Side-chain replacements in an antibody Fv against a Roadblock/LAMTOR2 domain protein

The target was a Roadblock/LAMTOR2 domain-containing protein from a Gammaproteobacteria bacterium.

Target sequence: MSQKIADVLSGFIEINGVKSVALVGRDGFVIESVTTEQVDMEALGAMVATAIGTTELLGKEFNLGPLSQYLVEFDNGKVIITSVGNDILALFADADTVIGGVRFAVKKRLDELLEVL

Starting Fv, numbered sequentially along each chain: VH: DVQLQESGPSLVKPSQTLSLTCSVTGDSIANQYWSWIRKFPGNRLEYMGYVKPNGKAVYNPSLKSRISITRDTSKNQYYLDLNSVTTEDTATYYCANYNLRYWGQGTLVTVSA VL: DIVLTQSPATLSVTPGNSVSLSCRASQSNNYVLHWYQQKSHESPRLLIKFRHILESGIPSRFSGSGSGTDFTLSINSVETEDFGMYFCQQVFSGQITFGGGTKLEIK

Predicted complex (target, then binder):
């Protein structure tokens, strides 16, 4: 189970510029991750769960419907957070990545991830 | 089919700049990451660096003061310049894509007086 | 910085026998480790990605395993076409490094 998830997550790392990927439960526990960086995964899981929860409340306040994707650009990186089933997928990418290509590649791979959950 | 081919001089004198070209066919270099790697006579591989879609490059720290990787999207080429070479820079030089799945055939560059 | 130490430096084998090649990382890199083959006068070829995932077109006699700091490439029933150099490779914090290589040669 965990190995099949890790193998699918590795596909996200193959996307040009993606450095880290994590599948996180809504309670903040990291289900599985693949990373090229030194990352405190316990802290990451908690922060990702908080971020998506807050963003969903914003969407509810304005009647925007279900959250599709949460995209944040920093000076030194980009973060994509999206729902996958009852869980959260978080990707961390190089700041100079062409984000449209990453979003497209993520959308293409989400079905593969759902199949192993 | 993506193909990469290195070109440049096979002999360079010490203290000069080693300059190589990678010609890419079968795809555009504009929105991808492109690498240089070298193999020393003892079969040791060294990753040298890569160039990003925005033209910025990332270098192996051991080479950072001497290396430049640039590109020309209109020619679909990217380049390696290695300054102040010594005989220890004698190697086979490869260009490759970022995830190192597609490699050029390699070009031997000898640094000799 | 992660140093990859491959052992043995040279491995002599009779075709038909099975072999295992070792790669040891100086720090744990839990998942992003790849294996390459380089035959004489050829460019490196990706064999195994992410420790154990076989690259498309690579024969199933090749397999990879390991975790933490210790990784293994296995070749079940070595064929004459398998002789050459084998390298492990990792990615950490934007740095890509290779092991020193293992030469697989005929006994």
């Amino acid at each position: 189970m965990s190995q099949k998830i890790a193998d699918v997550l590795s596909g996200f790392i193959e996307i040009n510029g993606v450095k880290s990927v994590a599948l996180v439960g809504r309670d903040g526990f990291v289900i599985e991750s693949v990373t090229t960086e030194q990352v405190d995964m316990e802290a990451l899981g908690a922060m990702v769960a908080t971020a998506i929860g807050t963003t969903e409340l914003l969407g509810k306040e304005f009647n925007l419907g279900p959250l599709s994707q949460y995209l944040v650009e920093f000076d030194n990186g980009k973060v994509i957070i999206t729902s996958v089933g009852n869980d959260i997928l978080a990707l961390f990418a190089d700041a100079d990545t062409v984000i449209g290509g990453v979003r497209f590649a993520v959308k293409k791979r989400l079905d593969e991830l759902l199949e192993v959950l | 089919d993506v193909q990469l081919q290195e070109s440049g001089p096979s002999l360079v004198k010490p203290s000069q700049t080693l300059s190589l070209t990678c010609s890419v066919t079968g795809d555009s270099i504009a929105n991808q990451y492109w690498s240089w790697i070298r193999k020393f006579p003892g079969n040791r591989l060294e990753y040298m660096g890569y160039v990003k879609p925005n033209g910025k490059a990332v270098y192996n720290p051991s080479l950072k003061s001497r290396i430049s990787i640039t590109r020309d999207t209109s020619k679909n080429q990217y380049y390696l310049d290695l300054n102040s070479v010594t005989t220890e820079d004698t190697a086979t030089y490869y260009c490759a894509n970022y995830n190192l799945r597609y490699w050029g055939q390699g070009t031997l560059v000898t640094v000799s007086a | 910085d992660i140093v990859l130490t491959q052992s043995p430096a040279t491995l002599s084998v009779t075709p038909g026998n099975s072999v295992s090649l070792s790669c040891r990382a100086s720090q744990s890199n839990n998942y992003v480790l790849h294996w390459y083959q380089q035959k004489s006068h050829e460019s490196p070829r990706l064999l195994i990605k992410f420790r154990h995932i076989l690259e498309s077109g690579i024969p199933s006699r090749f397999s990879g395993s390991g975790s933490g700091t210790d990784f293994t490439l296995s070749i079940n029933s070595v064929e004459t076409e398998d002789f050459g150099m084998y390298f492990c490779q990792q990615v950490f914090s934007g740095q890509i490094t290779f092991g020193g290589g293992t030469k697989l040669e005929i006994k």

All structures and changes in binding described here were predicted by computation, and none was measured.

1. The first candidate changed heavy-chain asparagine 54 to aspartate (CDR-H2) and light-chain arginine 51 to isoleucine (CDR-L2). It came out ahead of the starting design in the prediction. Asn54 had hydrogen-bonded to target Asp96, whereas Asp54 rested against it with a like charge, and heavy-chain Lys52 lost its salt bridge there. Light-chain Arg51 had only grazed target Gln3, and Ile51 made no lasting contact. Heavy-chain Tyr33 and Pro53 gained packing on target Asp96, as did heavy-chain Tyr98 on target Asn16. These mixed changes did not clearly explain the gain. Both replacements were carried forward in the current lead.

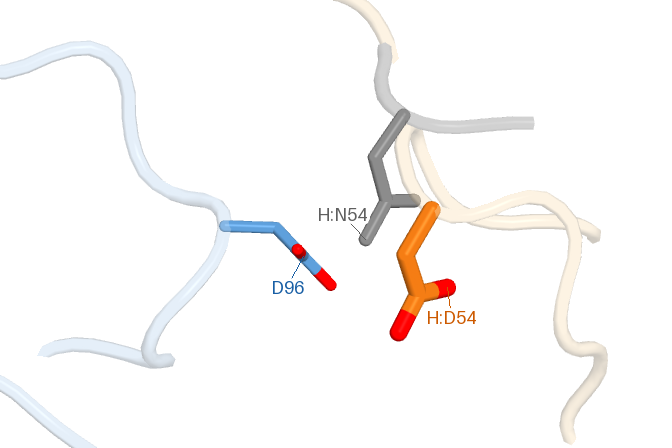
Heavy-chain asparagine 54 to aspartate beside target Asp96, with the old side chain gray, the new one orange and the target blue. In every panel, a dashed line is a polar contact in that particular model; the text counts only contacts that most of the models share.

2. Light-chain histidine 52 to aspartate and isoleucine 53 to phenylalanine, both in CDR-L2, came out far behind the current lead. His52 had hydrogen-bonded to Gln3 and Asp7 on a target helix, and Ile53 had packed against that aspartate. The candidate could not be placed reliably on the target. Charge repulsion or crowding near target Asp7 may have been responsible.

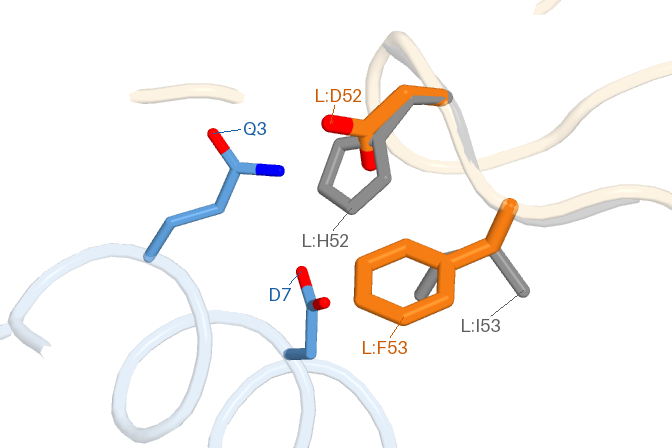
Light-chain histidine 52 to aspartate and isoleucine 53 to phenylalanine, overlaid on the earlier pose near target Gln3 and Asp7.

3. Changing light-chain serine 93 to asparagine in CDR-L3 left the prediction about level. The backbone hydrogen bond to target Thr36 persisted, as suited a bond that needs no particular side chain. Asn93 added a hydrogen bond to the backbone of target Gln38 without evident benefit, and the replacement was not kept.

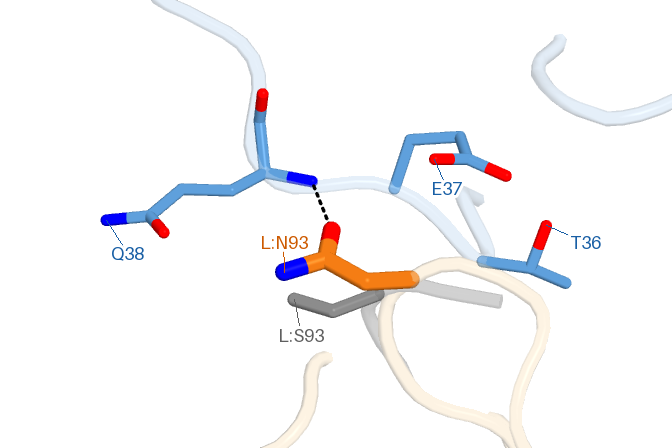
Light-chain serine 93 to asparagine, with target Thr36, Glu37 and Gln38.

4. This candidate paired light-chain lysine 49 to arginine (framework) with phenylalanine 50 to tryptophan (CDR-L2), and it fell far behind. Lys49 had formed a salt bridge with target Glu14, while Phe50 had lain across Ser10, Ile13 and Glu14 of the target helix. No dependable binding mode emerged. Since charge and aromatic character were preserved, the larger side chains may have fitted poorly.

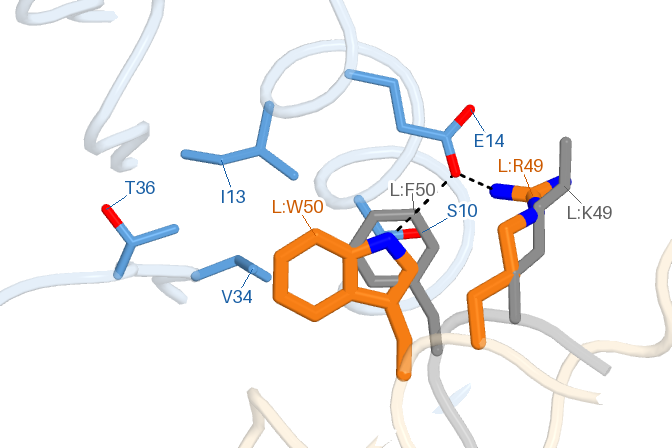
Light-chain lysine 49 to arginine and phenylalanine 50 to tryptophan, near target Ser10, Ile13 and Glu14.

5. With heavy-chain tyrosine 33 to isoleucine in CDR-H1, the candidate came out far behind in the prediction. Tyr33 had packed against target loop residues Asn16, Gly17 and Asp96 and hydrogen-bonded to Asp94. The new complex was too uncertain to interpret, but a short, branched side chain probably could not stand in for the flat ring and its hydroxyl.

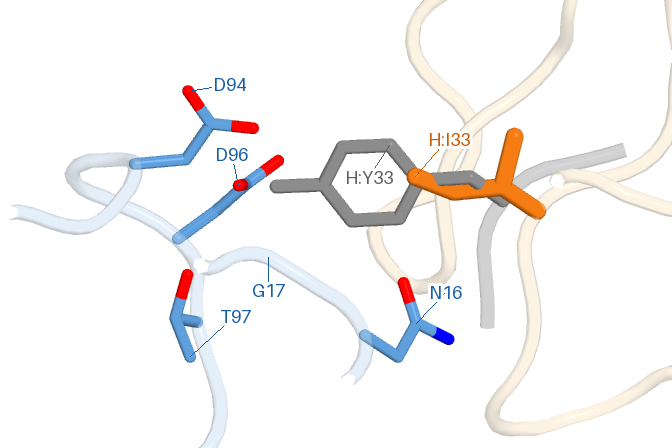
Heavy-chain tyrosine 33 to isoleucine, among target Asn16, Gly17, Asp94 and Asp96.

6. Heavy-chain lysine 52 to asparagine in CDR-H2 finished far behind. In the current lead, Lys52 only brushed target Asp94 and Asp96, so its contacts did not explain why the candidate lacked a reliable pose. Its positive charge may have eased the approach of heavy-chain Asp54 to this acidic loop.

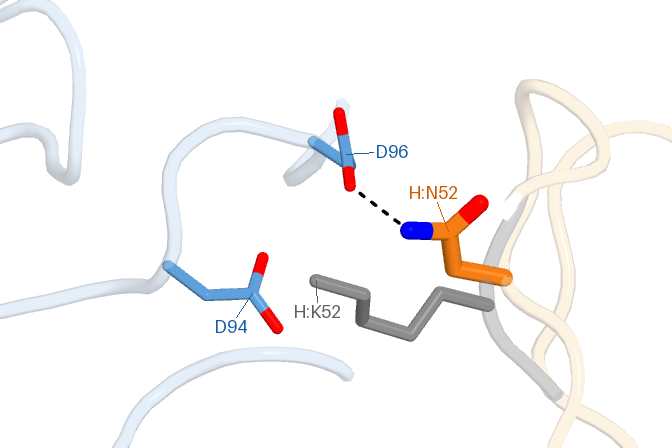
Heavy-chain lysine 52 to asparagine, with target Asp94 and Asp96.

7. The replacement of heavy-chain tyrosine 33 to arginine put the candidate far behind. Arg33 formed a salt bridge with target Asp94 and still touched Gly17, but gave up the contacts with Asn16 and Asp96. Heavy-chain Tyr98 and Asn99 also lost their packing on target Asn16 and Glu14, respectively. A complementary charge apparently could not repay the loss of the ring's fit.

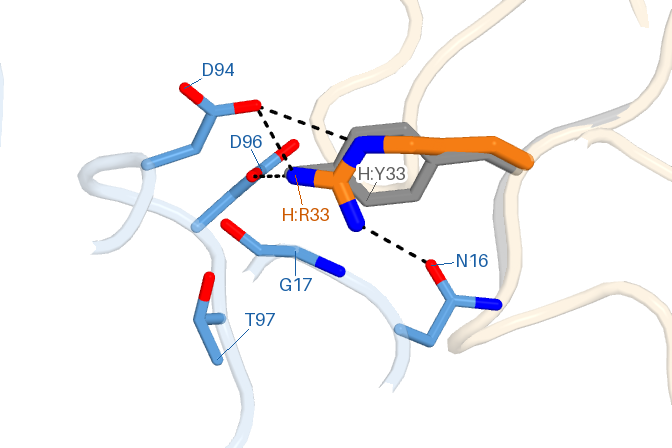
Heavy-chain tyrosine 33 to arginine, among target Asn16, Gly17, Asp94 and Asp96.

8. Heavy-chain tyrosine 50 to histidine (CDR-H2) was combined with light-chain tyrosine 31 to aspartate (CDR-L1) and phenylalanine 92 to tyrosine (CDR-L3). The prediction placed the candidate far behind. Heavy-chain Tyr50 had scarcely reached target Lys19, and light-chain Phe92 had packed against target Gln38. Light-chain Tyr31 had rested on target Ala6 and Val34 and hydrogen-bonded to Glu32. Aspartate seemed a poor match for those nonpolar and acidic neighbors, but without a trustworthy pose or separate tests the cause stayed open.

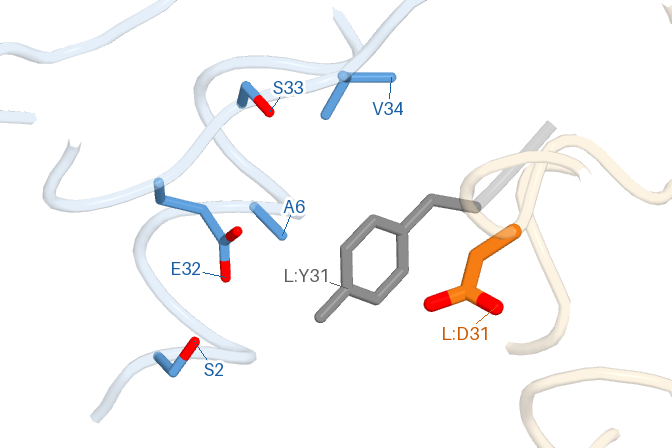
Light-chain tyrosine 31 to aspartate, overlaid on the earlier pose near target Ala6, Glu32 and Val34.

9. On its own, light-chain lysine 49 to asparagine came out far behind. The Fv found no convincing position on the target. Being short and neutral, asparagine could not reproduce the lysine's salt bridge to target Glu14, which suggested that this framework charge mattered.

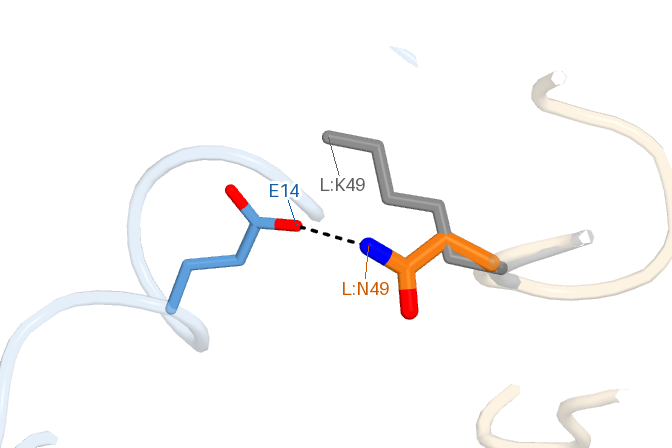
Light-chain lysine 49 to asparagine, beside target Glu14.

10. A candidate carrying heavy-chain asparagine 31 to serine (CDR-H1), tyrosine 50 to arginine and asparagine 99 to glycine (CDR-H3) landed far behind. Ser31 only skimmed target Val98, where Asn31 had packed, and Arg50 found no steady partner. Gly99 lost the asparagine's packing on target Glu14 and its hydrogen bond to that residue's backbone. Neighboring heavy-chain packing on target Asn16 and Asp96 also disappeared, so the setback plausibly reflected a general loosening.

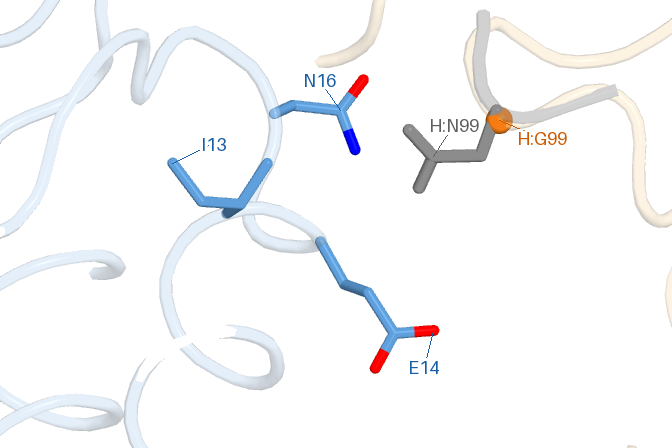
Heavy-chain asparagine 99 to glycine, with target Ile13, Glu14 and Asn16.

11. In CDR-L3, light-chain valine 91 to leucine, serine 93 to asparagine and glycine 94 to asparagine together came out ahead in the prediction. Leu91 kept the packing on target Thr36, and Asn93 kept the backbone hydrogen bond to it. Asn94 exchanged the glycine's backbone bond with target Thr36 for a hydrogen bond to Lys19, on a target strand. Light-chain Phe92 gained packing on target Glu37, while light-chain Val32 eased away from Thr36. Because Asn93 alone had changed little, the gain probably involved Leu91, Asn94 or the combination. All three entered the current lead.

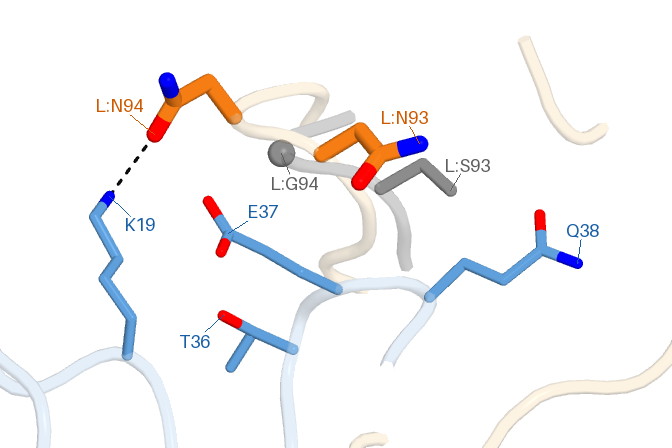
Light-chain serine 93 to asparagine and glycine 94 to asparagine, with target Lys19, Thr36, Glu37 and Gln38.

12. Light-chain lysine 49 to tyrosine ended far behind the current lead. The ring still packed against target Glu14, but the salt bridge was gone. As with asparagine at this position, the result pointed to a need for positive charge, which packing alone did not meet.

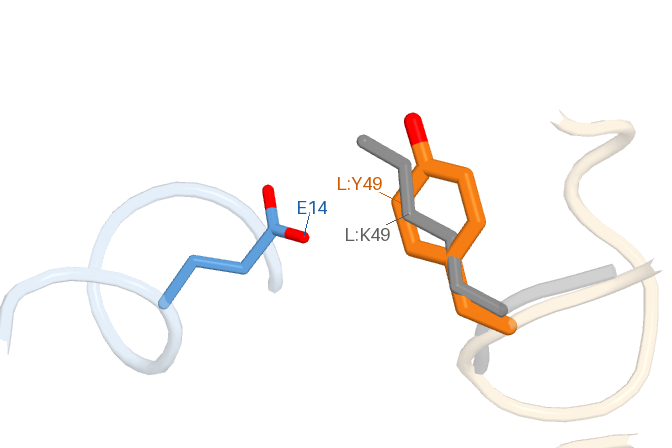
Light-chain lysine 49 to tyrosine, beside target Glu14.

13. Changing heavy-chain proline 53 to arginine in CDR-H2 moved the candidate ahead. Proline had simply packed against target Asp96. Arg53 formed a salt bridge with it, hydrogen-bonded to the backbones of target Asn16 and Asp96, and lay against both residues and Val98. Its own backbone also bonded to Asp96. Heavy-chain Tyr33 switched its hydrogen bond from target Asp94 to Asp96, and heavy-chain Asn31 lost its packing on Val98. A long, positive hydrogen-bond donor appeared well suited to spanning these target loops, and the candidate became the current lead.

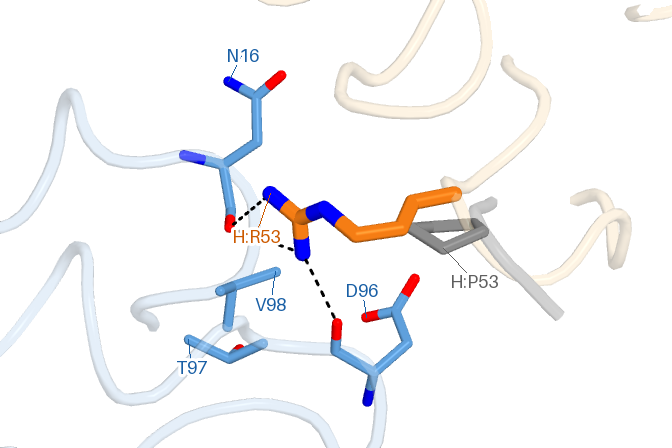
Heavy-chain proline 53 to arginine, with target Asn16, Asp96 and Val98.

14. Heavy-chain tyrosine 33 to arginine, now alongside Arg53, came out far behind. The tyrosine had been contacting target Asn16, Gly17 and Asp96, and without it no well-defined complex was predicted. This supported the inference that the site favored the ring over added charge.

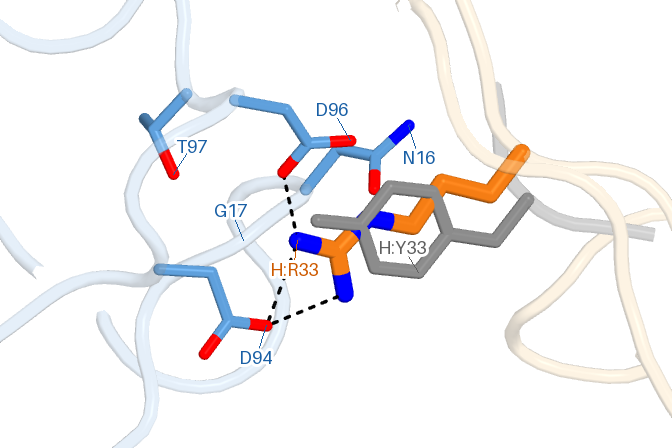
Heavy-chain tyrosine 33 to arginine, near target Asn16, Gly17, Asp94 and Asp96.

15. The next candidate changed heavy-chain glutamine 32 to asparagine (CDR-H1) and arginine 53 to lysine, and came out behind in the prediction. Position 32 only grazed target Asn16 in either form. Lys53 kept some hydrogen bonds and the packing on target Asp96, but lost the salt bridge, the bond to that residue's backbone and the packing on Asn16 and Val98. Arginine's broad guanidinium group probably offered more than charge, although the replacements were not tested apart.

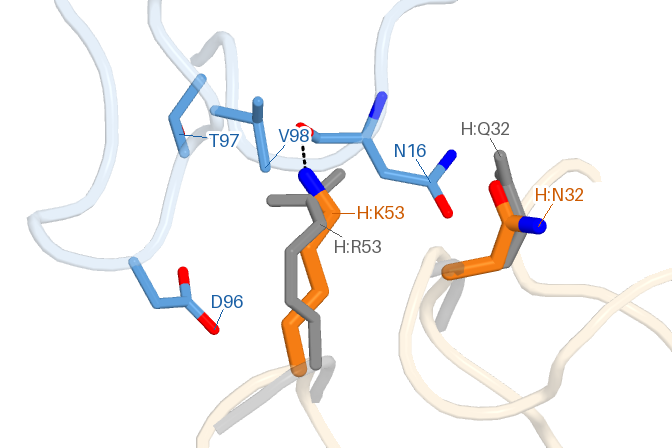
Heavy-chain glutamine 32 to asparagine and arginine 53 to lysine, with target Asn16, Asp96 and Val98.

16. Heavy-chain tyrosine 33 to phenylalanine, arginine 53 to aspartate and tyrosine 98 to phenylalanine (CDR-H3) left the candidate far behind. Phe33 held on to target Asn16 and Gly17 but lost Asp96, while Phe98 still packed against Asn16. Asp53 replaced the arginine's network with only a hydrogen bond to the backbone of target Val98. Heavy-chain Lys52 regained its salt bridge to target Asp96, but heavy-chain Asp54 lost its backbone bond there. Both the charge reversal and the missing Tyr33 hydroxyl could have contributed.

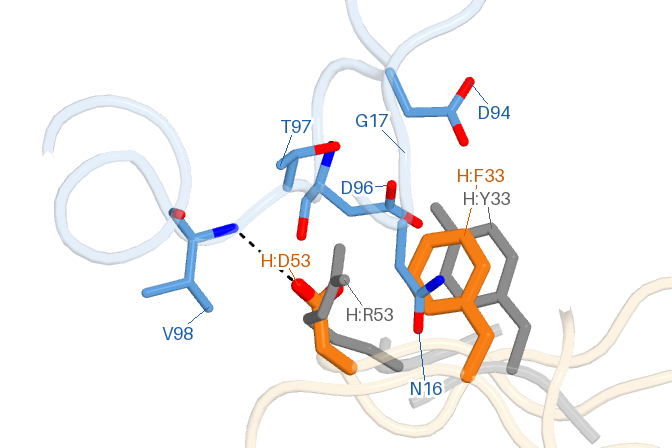
Heavy-chain tyrosine 33 to phenylalanine and arginine 53 to aspartate, with target Asn16, Gly17, Asp96 and Val98.

17. Heavy-chain arginine 53 to lysine was joined by light-chain valine 32 to glycine (CDR-L1) and phenylalanine 92 to tyrosine. This candidate fell far behind, and its placement was unreliable. Light-chain Val32 had only skirted target Thr36, whereas Phe92 had lain along target Thr36, Glu37 and Gln38. The drop exceeded that of the earlier Lys53 candidate, hinting at an added cost from the light-chain replacements.

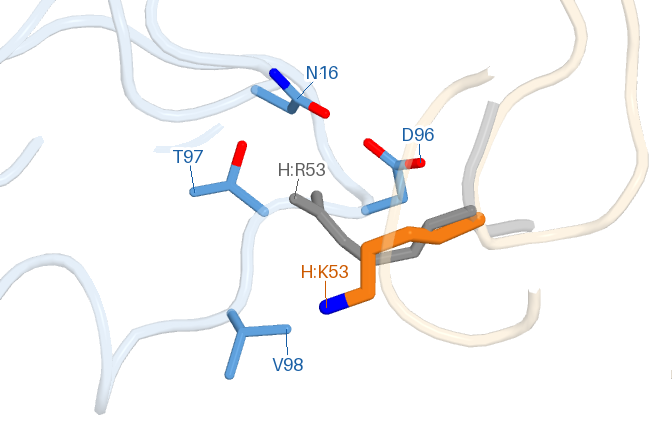
Heavy-chain arginine 53 to lysine, overlaid on the earlier pose near target Asn16, Asp96 and Val98.

18. With light-chain valine 32 to tyrosine and phenylalanine 50 to asparagine, the candidate came out far behind in the prediction. No credible pose was obtained. A small polar asparagine probably could not cover target Ser10, Ile13 and Glu14 as Phe50 had, and tyrosine may have been too bulky where Val32 approached target Thr36.

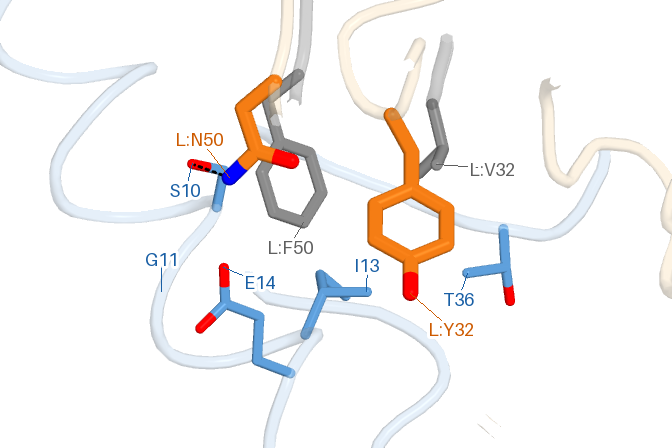
Light-chain valine 32 to tyrosine and phenylalanine 50 to asparagine, with target Ser10, Ile13, Glu14 and Thr36.

The best design overall was candidate 13, which came out far ahead of the starting Fv in the prediction and had a confidently modelled interface. It carried heavy-chain Arg53 and Asp54, with light-chain Ile51, Leu91, Asn93 and Asn94.

Final sequence: VH: DVQLQESGPSLVKPSQTLSLTCSVTGDSIANQYWSWIRKFPGNRLEYMGYVKRDGKAVYNPSLKSRISITRDTSKNQYYLDLNSVTTEDTATYYCANYNLRYWGQGTLVTVSA VL: DIVLTQSPATLSVTPGNSVSLSCRASQSNNYVLHWYQQKSHESPRLLIKFIHILESGIPSRFSGSGSGTDFTLSINSVETEDFGMYFCQQLFNNQITFGGGTKLEIK

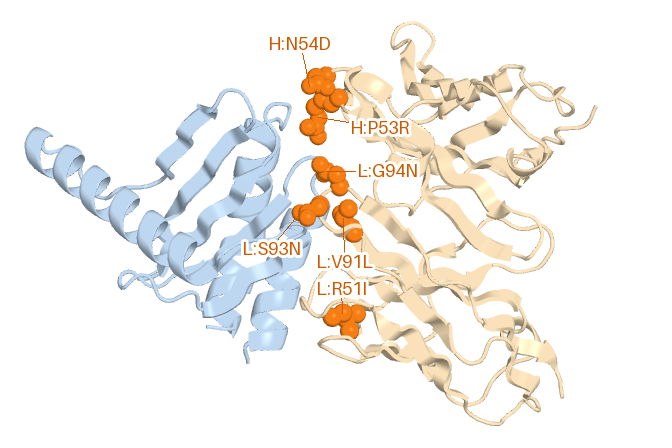
The whole final complex, with the target pale blue, the binder pale orange and the side chains that differ from the start as orange spheres.

At the target loops bearing Asn16 and Asp96, the predictions favored a tyrosine at heavy-chain 33 for packing and hydrogen bonding, an arginine at heavy-chain 53 to span the loops, and a lysine nearby at heavy-chain 52. At the target helix, they favored light-chain Lys49 paired with Glu14, which heavy-chain Asn99 and Arg101 also engaged. Evidence from combined replacements supported keeping the aromatic light-chain Phe50, polar His52 and aliphatic Ile53 along that helix. It also supported a CDR-L3 with nonpolar Leu91 and Phe92 against the target's Thr36 loop, a backbone bond from position 93, and Asn94 reaching target Lys19.

The predictions disfavored trading heavy-chain Tyr33 for a branched or positive side chain, and removing the charge from light-chain 49 or heavy-chain 52. Less conclusively, they disfavored enlarging light-chain 49 and 50 together, putting lysine or aspartate at heavy-chain 53, and adding aspartate at light-chain 31 or 52, although heavy-chain Asp54 was accommodated. On this acidic surface, added positive charge appeared to help predicted binding only where the side chain also fitted.